# Changing a minibinder against a DUF2911 protein

Target, a DUF2911 domain-containing protein from Bacteroidota: MKKIFVLSLIVTLFTSATLSAQDKPKEDKSKRPSPPAIAKGTTKSGTAITIDYSAPSVKGRTVGKEIAPFDGKVWRTGANEATIFEVTKDVTIDGKALPAGKYSLHSIPGALDWVWIFNKTANPAGPYEYKEAADVIRVNAKTGKAKSFVEKMTFTIDKSGKVVLEWGDISVPFNVK

Starting binder, 75 residues: SLIKKIILEELNKFDGDKYQENHIEQDFYDSLEDLIENHPYFKEYINGDKKKLKEVKKLGKKELKKFLKRIRKRR

Folding the sequences together gives this model.
């Protein structure tokens, strides 16, 4: 009985992703607890950067115990679907080459050090399966402190190509050139 | 109870073999907070009672831990 219920729920979850798109009104993602957000920027050199993500809020919870990010564990860098990073030109990320295109933006958080992961598998509709073999580059960053508490996770992009993630008390950058 | 039934329905949406535990935890806690804030039955049951609020949060944590333990055994 439990195996049948678990299988039914798994089938319902997958069929809800595919069959519900045909038979139900489309989900209003803006009503999710962690709604979609987009950060866009264009560098002075003309490179357009887009980050599509779902923005979780802290809501008085304990980050690292009740909600992600969890130190040392690969994180989709947001809620719901994996965060998608797109650049319109070949760039470097803190000196490491990244061709123009779309990538999933995963991370490995840490109290002092943070790893940014640019991965070829940019599949917003699939399960949140991370495969290390599809990593293109990994970039190390120092985990900084936000100037003030950031309730809703936010990516910002400036004209120099500096990208900053802020959420709760943390601020973690990478630089696109 | 209906509170527990709804909590279990939220948890059962996850495929543990395909989902990382930290993402299950994040998405479930987001859903639980949304239910507490916006679901008519949760609002009626809690009705501003801090003890009932703590009960619902504790139940959610308990059922999440049971769920994660079950999926670990399958892997």
């Amino acid at each position: 009985m439990k195996k049948i219920f678990v299988l039914s729920l798994i089938v319902t979850l997958f069929t809800s992703a595919t069959l519900s798109a045909q038979d139900k009104p489309k989900e209003d993602k803006s009503k999710r607890p962690s709604p979609p957000a987009i950060a866009k920027g264009t560098t002075k050199s003309g490179t357009a950067i887009t980050i599509d993500y779902s923005a979780p809020s802290v809501k008085g919870r304990t980050v690292g115990k009740e909600i992600a990010p969890f130190d040392g564990k690969v994180w989709r860098t947001g809620a719901n679907e994996a965060t998608i990073f797109e650049v319109t030109k070949d760039v470097t990320i803190d000196g490491k080459a990244l061709p123009a295109g779309k990538y999933s933006l995963h991370s490995i958080p840490g109290a002092l050090d943070w790893v940014w992961i640019f991965n070829k598998t940019a599949n917003p509709a699939g399960p949140y399966e991370y495969k290390e073999a599809a990593d293109v580059i990994r970039v190390n960053a120092k985990t900084g402190k936000a100037k003030s508490f950031v309730e809703k996770m936010t990516f910002t992009i400036d004209k120099s190509g500096k990208v900053v993630l802020e959420w709760g008390d943390i601020s973690v950058p990478f630089n696109v050139k | 109870s209906l509170i527990k039934k709804i909590i279990l329905e939220e948890l059962n949406k996850f495929d543990g073999d395909k989902y990382q535990e930290n993402h299950i935890e994040q998405d479930f806690y987001d859903s639980l907070e949304d239910l507490i804030e916006n679901h008519p039955y949760f609002k009626e049951y809690i009705n501003g009672d801090k003890k009932k609020l703590k009960e619902v949060k504790k139940l959610g944590k308990k059922e999440l831990k049971k769920f994660l333990k079950r999926i670990r055994k399958r892997r």

The target site is mostly loops, mixing basic residues (K59, R61, K73, R76) with nonpolar ones (P56, I67, P69, W75, A79, and W167 on a strand). The binder meets it mainly through helix 2. All structures and outcomes are computed, not measured: each effect comes from comparing predicted interfaces.

Every mutant is made from, and compared with, the running best binder, initially the starting design.

## K50->E

Q: Summarise the predicted binding consequence of K50->E.

A: Reduced binding. Binder K50, in helix 4, has no lasting contact with the target, yet the mutant cannot be placed reliably. The contacts do not explain this.

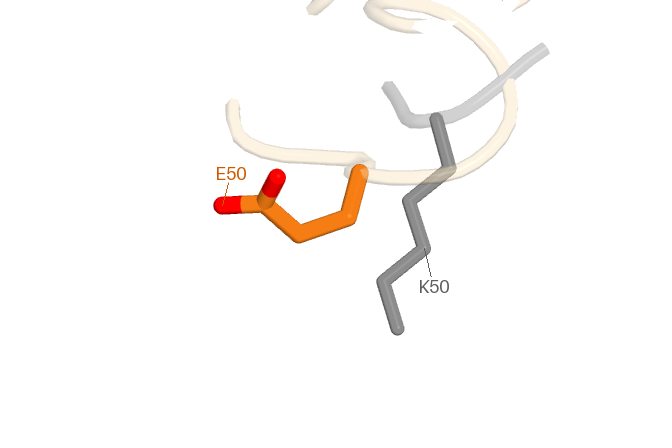
K50->E on the earlier pose, with the old side chain gray and the new orange; target residues, blue in other close-ups, are too distant to appear. Only one of the repeated predictions is pictured each time, with dashes for its possible hydrogen bonds; only those that persist from model to model count as bonds in the text.

## D30->P

Q: Would the binder be expected to bind better or worse after D30->P?

A: Worse. D30, in helix 2, rests against target P33, hydrogen-bonds to target S34 and pairs with target R61. Proline removes the carboxylate and may distort the helix, either of which could explain the mutant's uncertain placement.

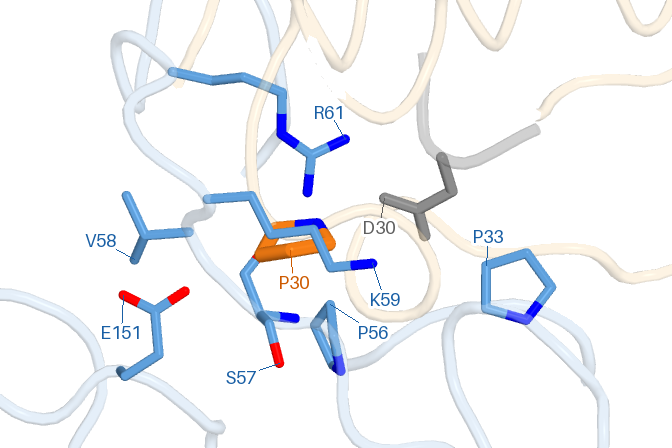
D30->P on the earlier pose, near target P33, K59 and R61.

## K18->Y, N22->Y, E33->W

Q: With K18->Y, N22->Y and E33->W, is the binder predicted to become less sticky?

A: Yes, less sticky. N22, in helix 2, contacts target F70 and hydrogen-bonds to the target's V74 backbone, while binder K18 and E33 only graze the site. No clear binding mode remains, and the three effects cannot be separated.

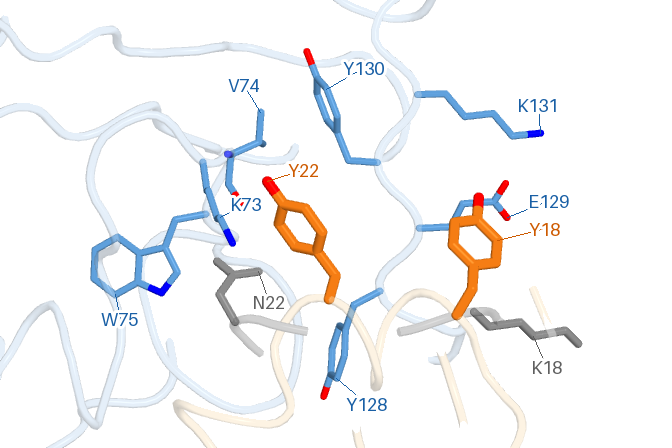
N22->Y and K18->Y on the earlier pose, near target V74, Y128 and E129.

## D27->E, E33->Q, R74->W

Q: Judge D27->E, E33->Q and R74->W together: does predicted binding drop?

A: Yes, it drops sharply, leaving the complex poorly defined. D27, in helix 2, forms a salt bridge with target R76, which a longer acid might misalign. Binder E33 is marginal and R74 has no stable partner, but their changes may contribute too.

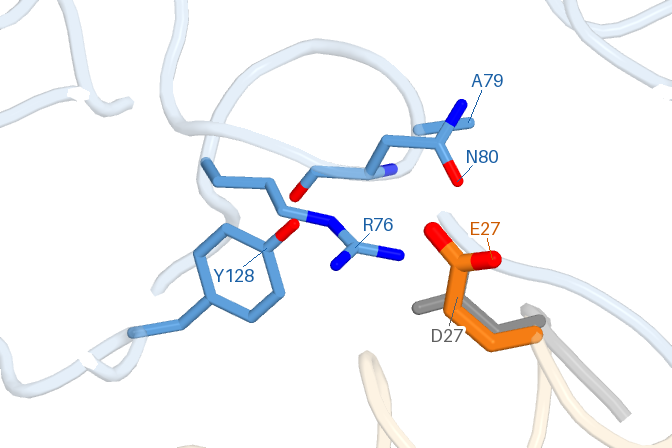
D27->E on the earlier pose, near target R76 and N80.

## E33->D

Q: Summarise the computed consequence of E33->D.

A: Enhanced binding, making this the running best. E33, in helix 2, only brushes target K59 and R61; aspartate lies against the former and forms a salt bridge with the latter. The shorter acid seems to position its charge better, although binder D30 gives up its own bridge to that arginine.

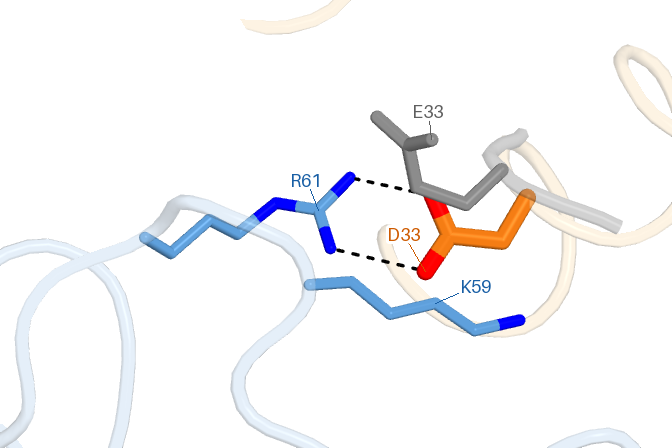
E33->D with target K59 and R61.

## Q20->N

Q: Would modelled binding be better or worse after Q20->N?

A: Worse. Q20, in the loop before helix 2, hydrogen-bonds to the target's V74 backbone. Asparagine keeps the amide but hardly reaches that residue, and the binder shifts. Length probably matters here.

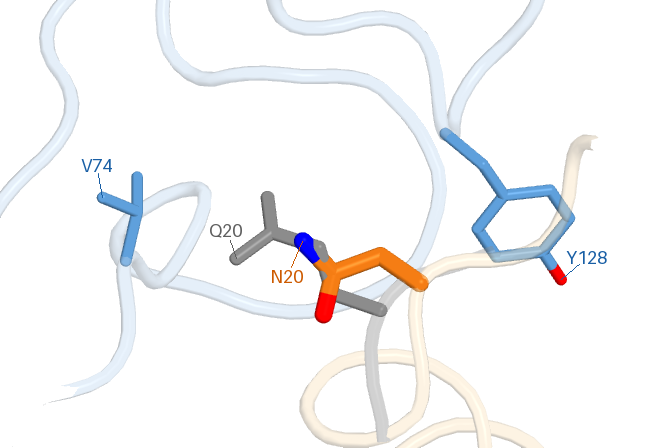
Q20->N with target V74 and Y128, the old binder overlaid on the new pose.

## H23->W, L32->W, D33->Y

Q: Are H23->W, L32->W and D33->Y expected to make the binder less sticky?

A: Yes, far less sticky, with no dependable placement. All three lie in helix 2, where H23 bonds to the target's R76 backbone, D33 pairs with target R61, and L32 makes no consistent contact. Added bulk or lost charge could be responsible.

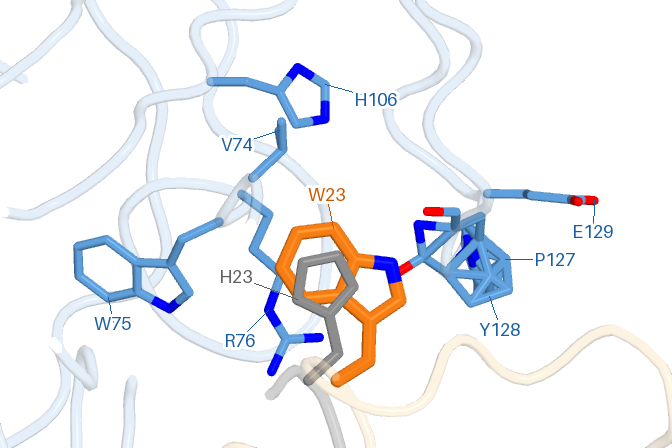
H23->W on the earlier pose, near target W75, R76 and Y128.

## H23->S

Q: Judge H23->S: does computed binding drop?

A: Yes, steeply. Histidine both leans on target R76 and hydrogen-bonds to its backbone. Serine may be too short to do the same, and the mutant finds no convincing position.

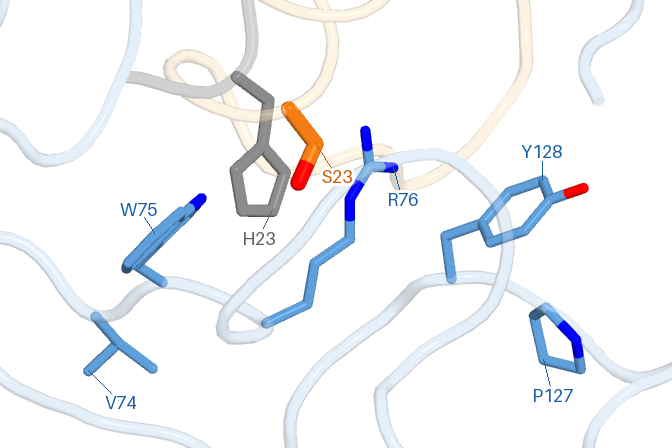
H23->S with target W75, R76 and Y128.

## E25->I, Q26->I, F67->L

Q: Summarise the predicted effect of E25->I, Q26->I and F67->L.

A: Enhanced binding; all three join the running best. In helix 2, E25 only skims the target, whereas I25 sits against target I67 and P69. Q26 contacts target A79, whereas I26 nestles among target P56, I67, W75, A79 and W167. Binder position 67, in helix 4, has no regular partner either way. Nonpolar burial plausibly outweighs the lost hydrogen bonds to target V74, but this mutant isolates no single change.

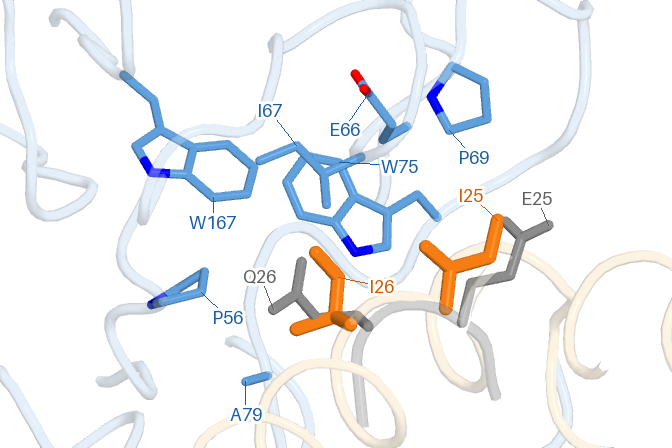
Q26->I and E25->I with target P56, I67, P69, W75 and W167.

## Y29->E

Q: Should we expect better or worse binding after Y29->E?

A: Worse. Y29, in helix 2, lies against target R61 and I67. Glutamate gains a salt bridge to the arginine but loses that packing, and binder E21 loses its bridge to target K73. The ring's broad surface appears more useful than another charge.

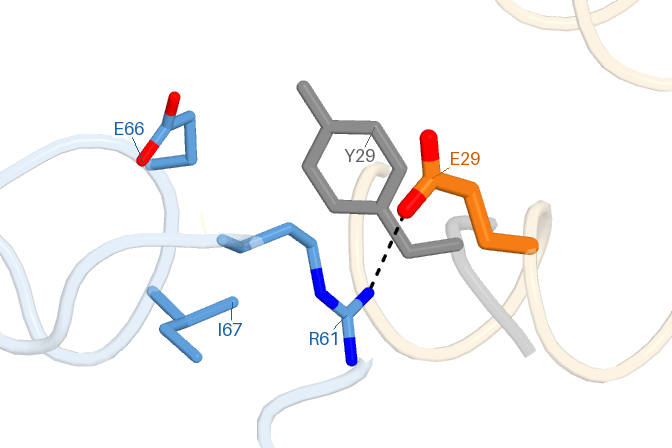
Y29->E with target R61, E66 and I67.

## D30->M

Q: With D30->M, does the modelled binder become less sticky?

A: Yes, much less sticky, and its position becomes uncertain. Methionine cannot reproduce aspartate's hydrogen bond to target S34. Since methionine suits helices, this result and the proline one suggest that the small polar side chain itself matters.

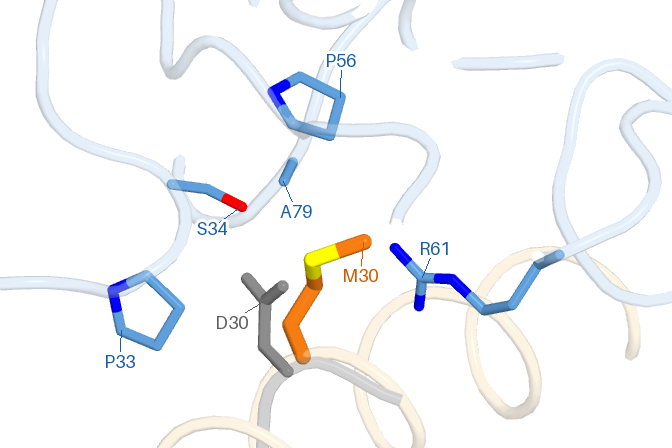
D30->M with target P33, S34 and R61.

## H23->I

Q: Judge H23->I: does predicted binding drop?

A: Yes, it drops. Isoleucine keeps histidine's contact with target R76 and adds target Y128, so the contacts alone do not explain the loss. A nonpolar, branched side chain may simply suit this spot poorly.

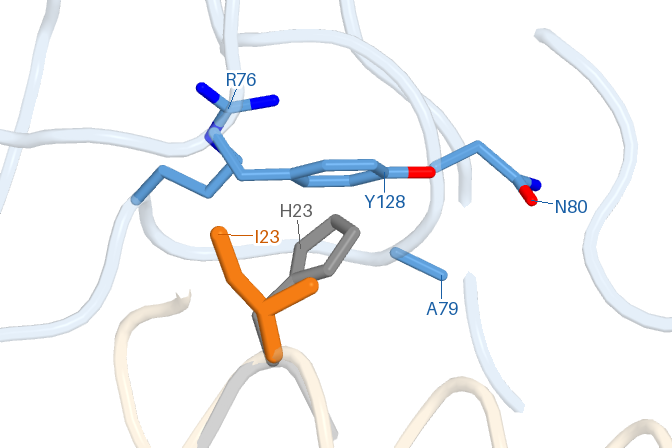
H23->I with target R76 and Y128.

## I26->V, D30->T, D34->K

Q: Summarise the modelled consequence of I26->V, D30->T and D34->K.

A: Greatly reduced binding, without a well-defined complex. Along helix 2, valine shortens the side chain in the target's nonpolar pocket, threonine replaces the acid bonded to target S34, and lysine adds positive charge near a basic region. Any of these could contribute.

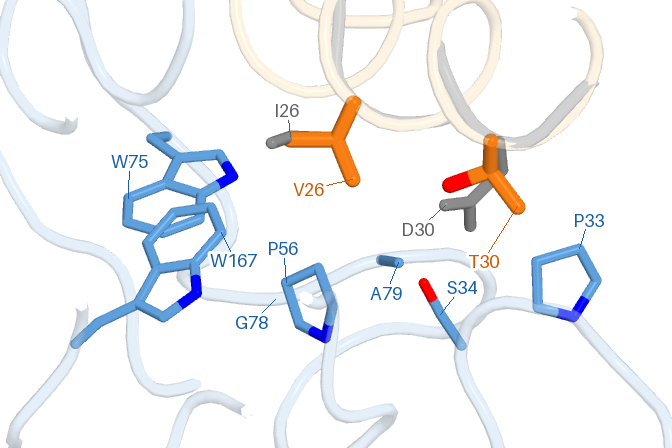
I26->V and D30->T on the earlier pose, near target S34, W75 and W167.

## H23->D

Q: Would predicted binding be better or worse after H23->D?

A: Far better, and this becomes the running best. By this stage H23 only leans on target R76. D23 keeps that contact and adds hydrogen bonds involving its own backbone and the arginine's, while binder N22 gains one to target D71. A compact acceptor near a positive residue may offer what serine and isoleucine cannot, though no salt bridge appears.

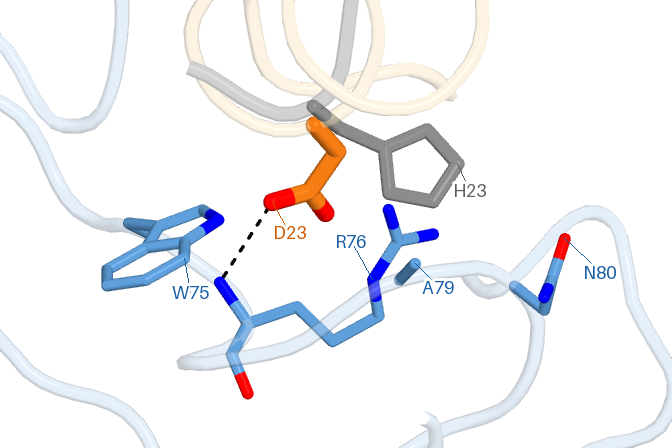
H23->D with target W75, R76, A79 and N80.

## K13->I

Q: With K13->I, is the binder expected to become less sticky?

A: No, about equally sticky, so K13 stays. This helix 1 lysine has no persistent target partner. Isoleucine touches target V6, outside the main site, to no evident benefit.

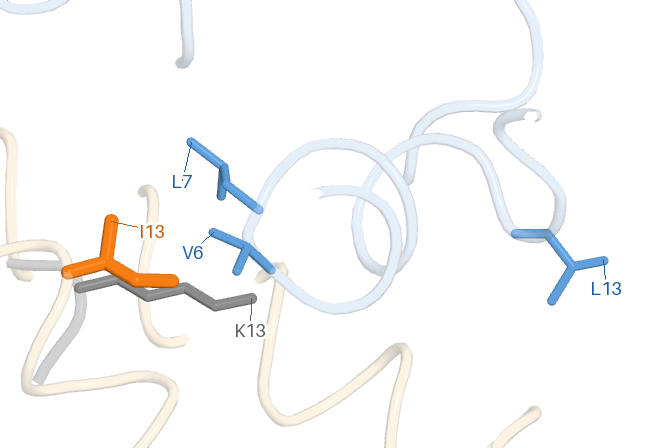
K13->I with target V6, L7 and L13.

## I25->E

Q: Judge I25->E: does modelled binding drop?

A: Yes, it drops. Glutamate still meets target P69 but loses target I67. This reversal isolates binder position 25 and suggests that its nonpolar packing helps in its own right.

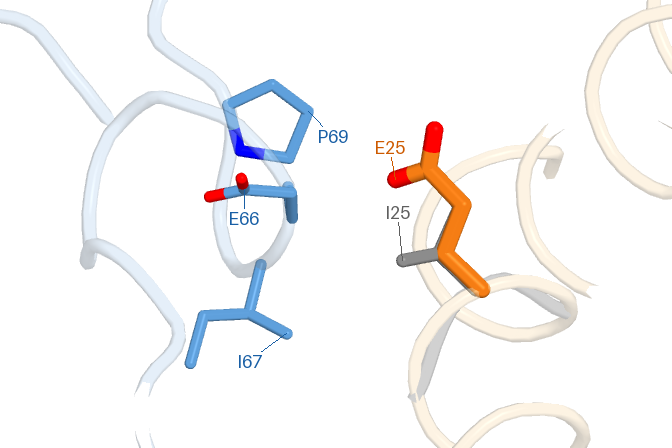
I25->E with target E66, I67 and P69.

## What this target wants

The overall best carries H23->D, E25->I, Q26->I, E33->D and F67->L, and is predicted to bind far better than the start.

Its sequence: SLIKKIILEELNKFDGDKYQENDIIIDFYDSLDDLIENHPYFKEYINGDKKKLKEVKKLGKKELKKLLKRIRKRR

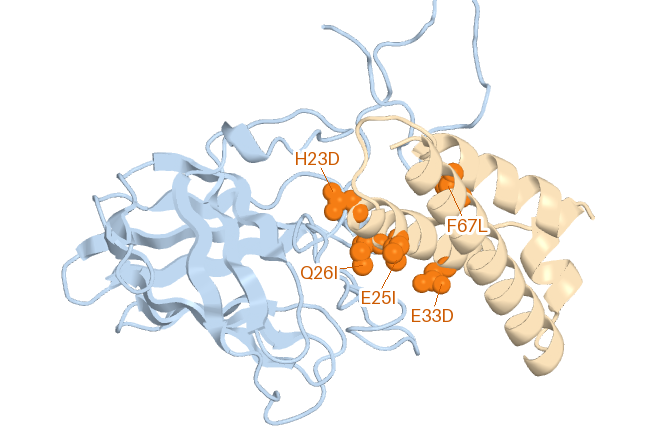
The whole complex, target pale blue and binder pale orange, with side chains that differ from the start as orange spheres.

The predictions favor an interface carried by binder helix 2, with a nonpolar centre flanked by acids. In the centre, I26 fills the pocket around target W75 and W167, while I25 and aromatic Y29 cover target I67. On one side, binder D23 and D27 engage target R76. On the other, D30 bonds to target S34, D33 pairs with target R61, and E37 with target K59. In the binder's preceding loop, glutamine is preferred to asparagine at position 20.

The predictions disfavor glutamate at binder positions 25 and 29, serine or isoleucine at 23, and proline or methionine at 30. Acids appear to help where their length and placement fit a partner, so adding negative charge indiscriminately is best avoided, even away from the interface at position 50.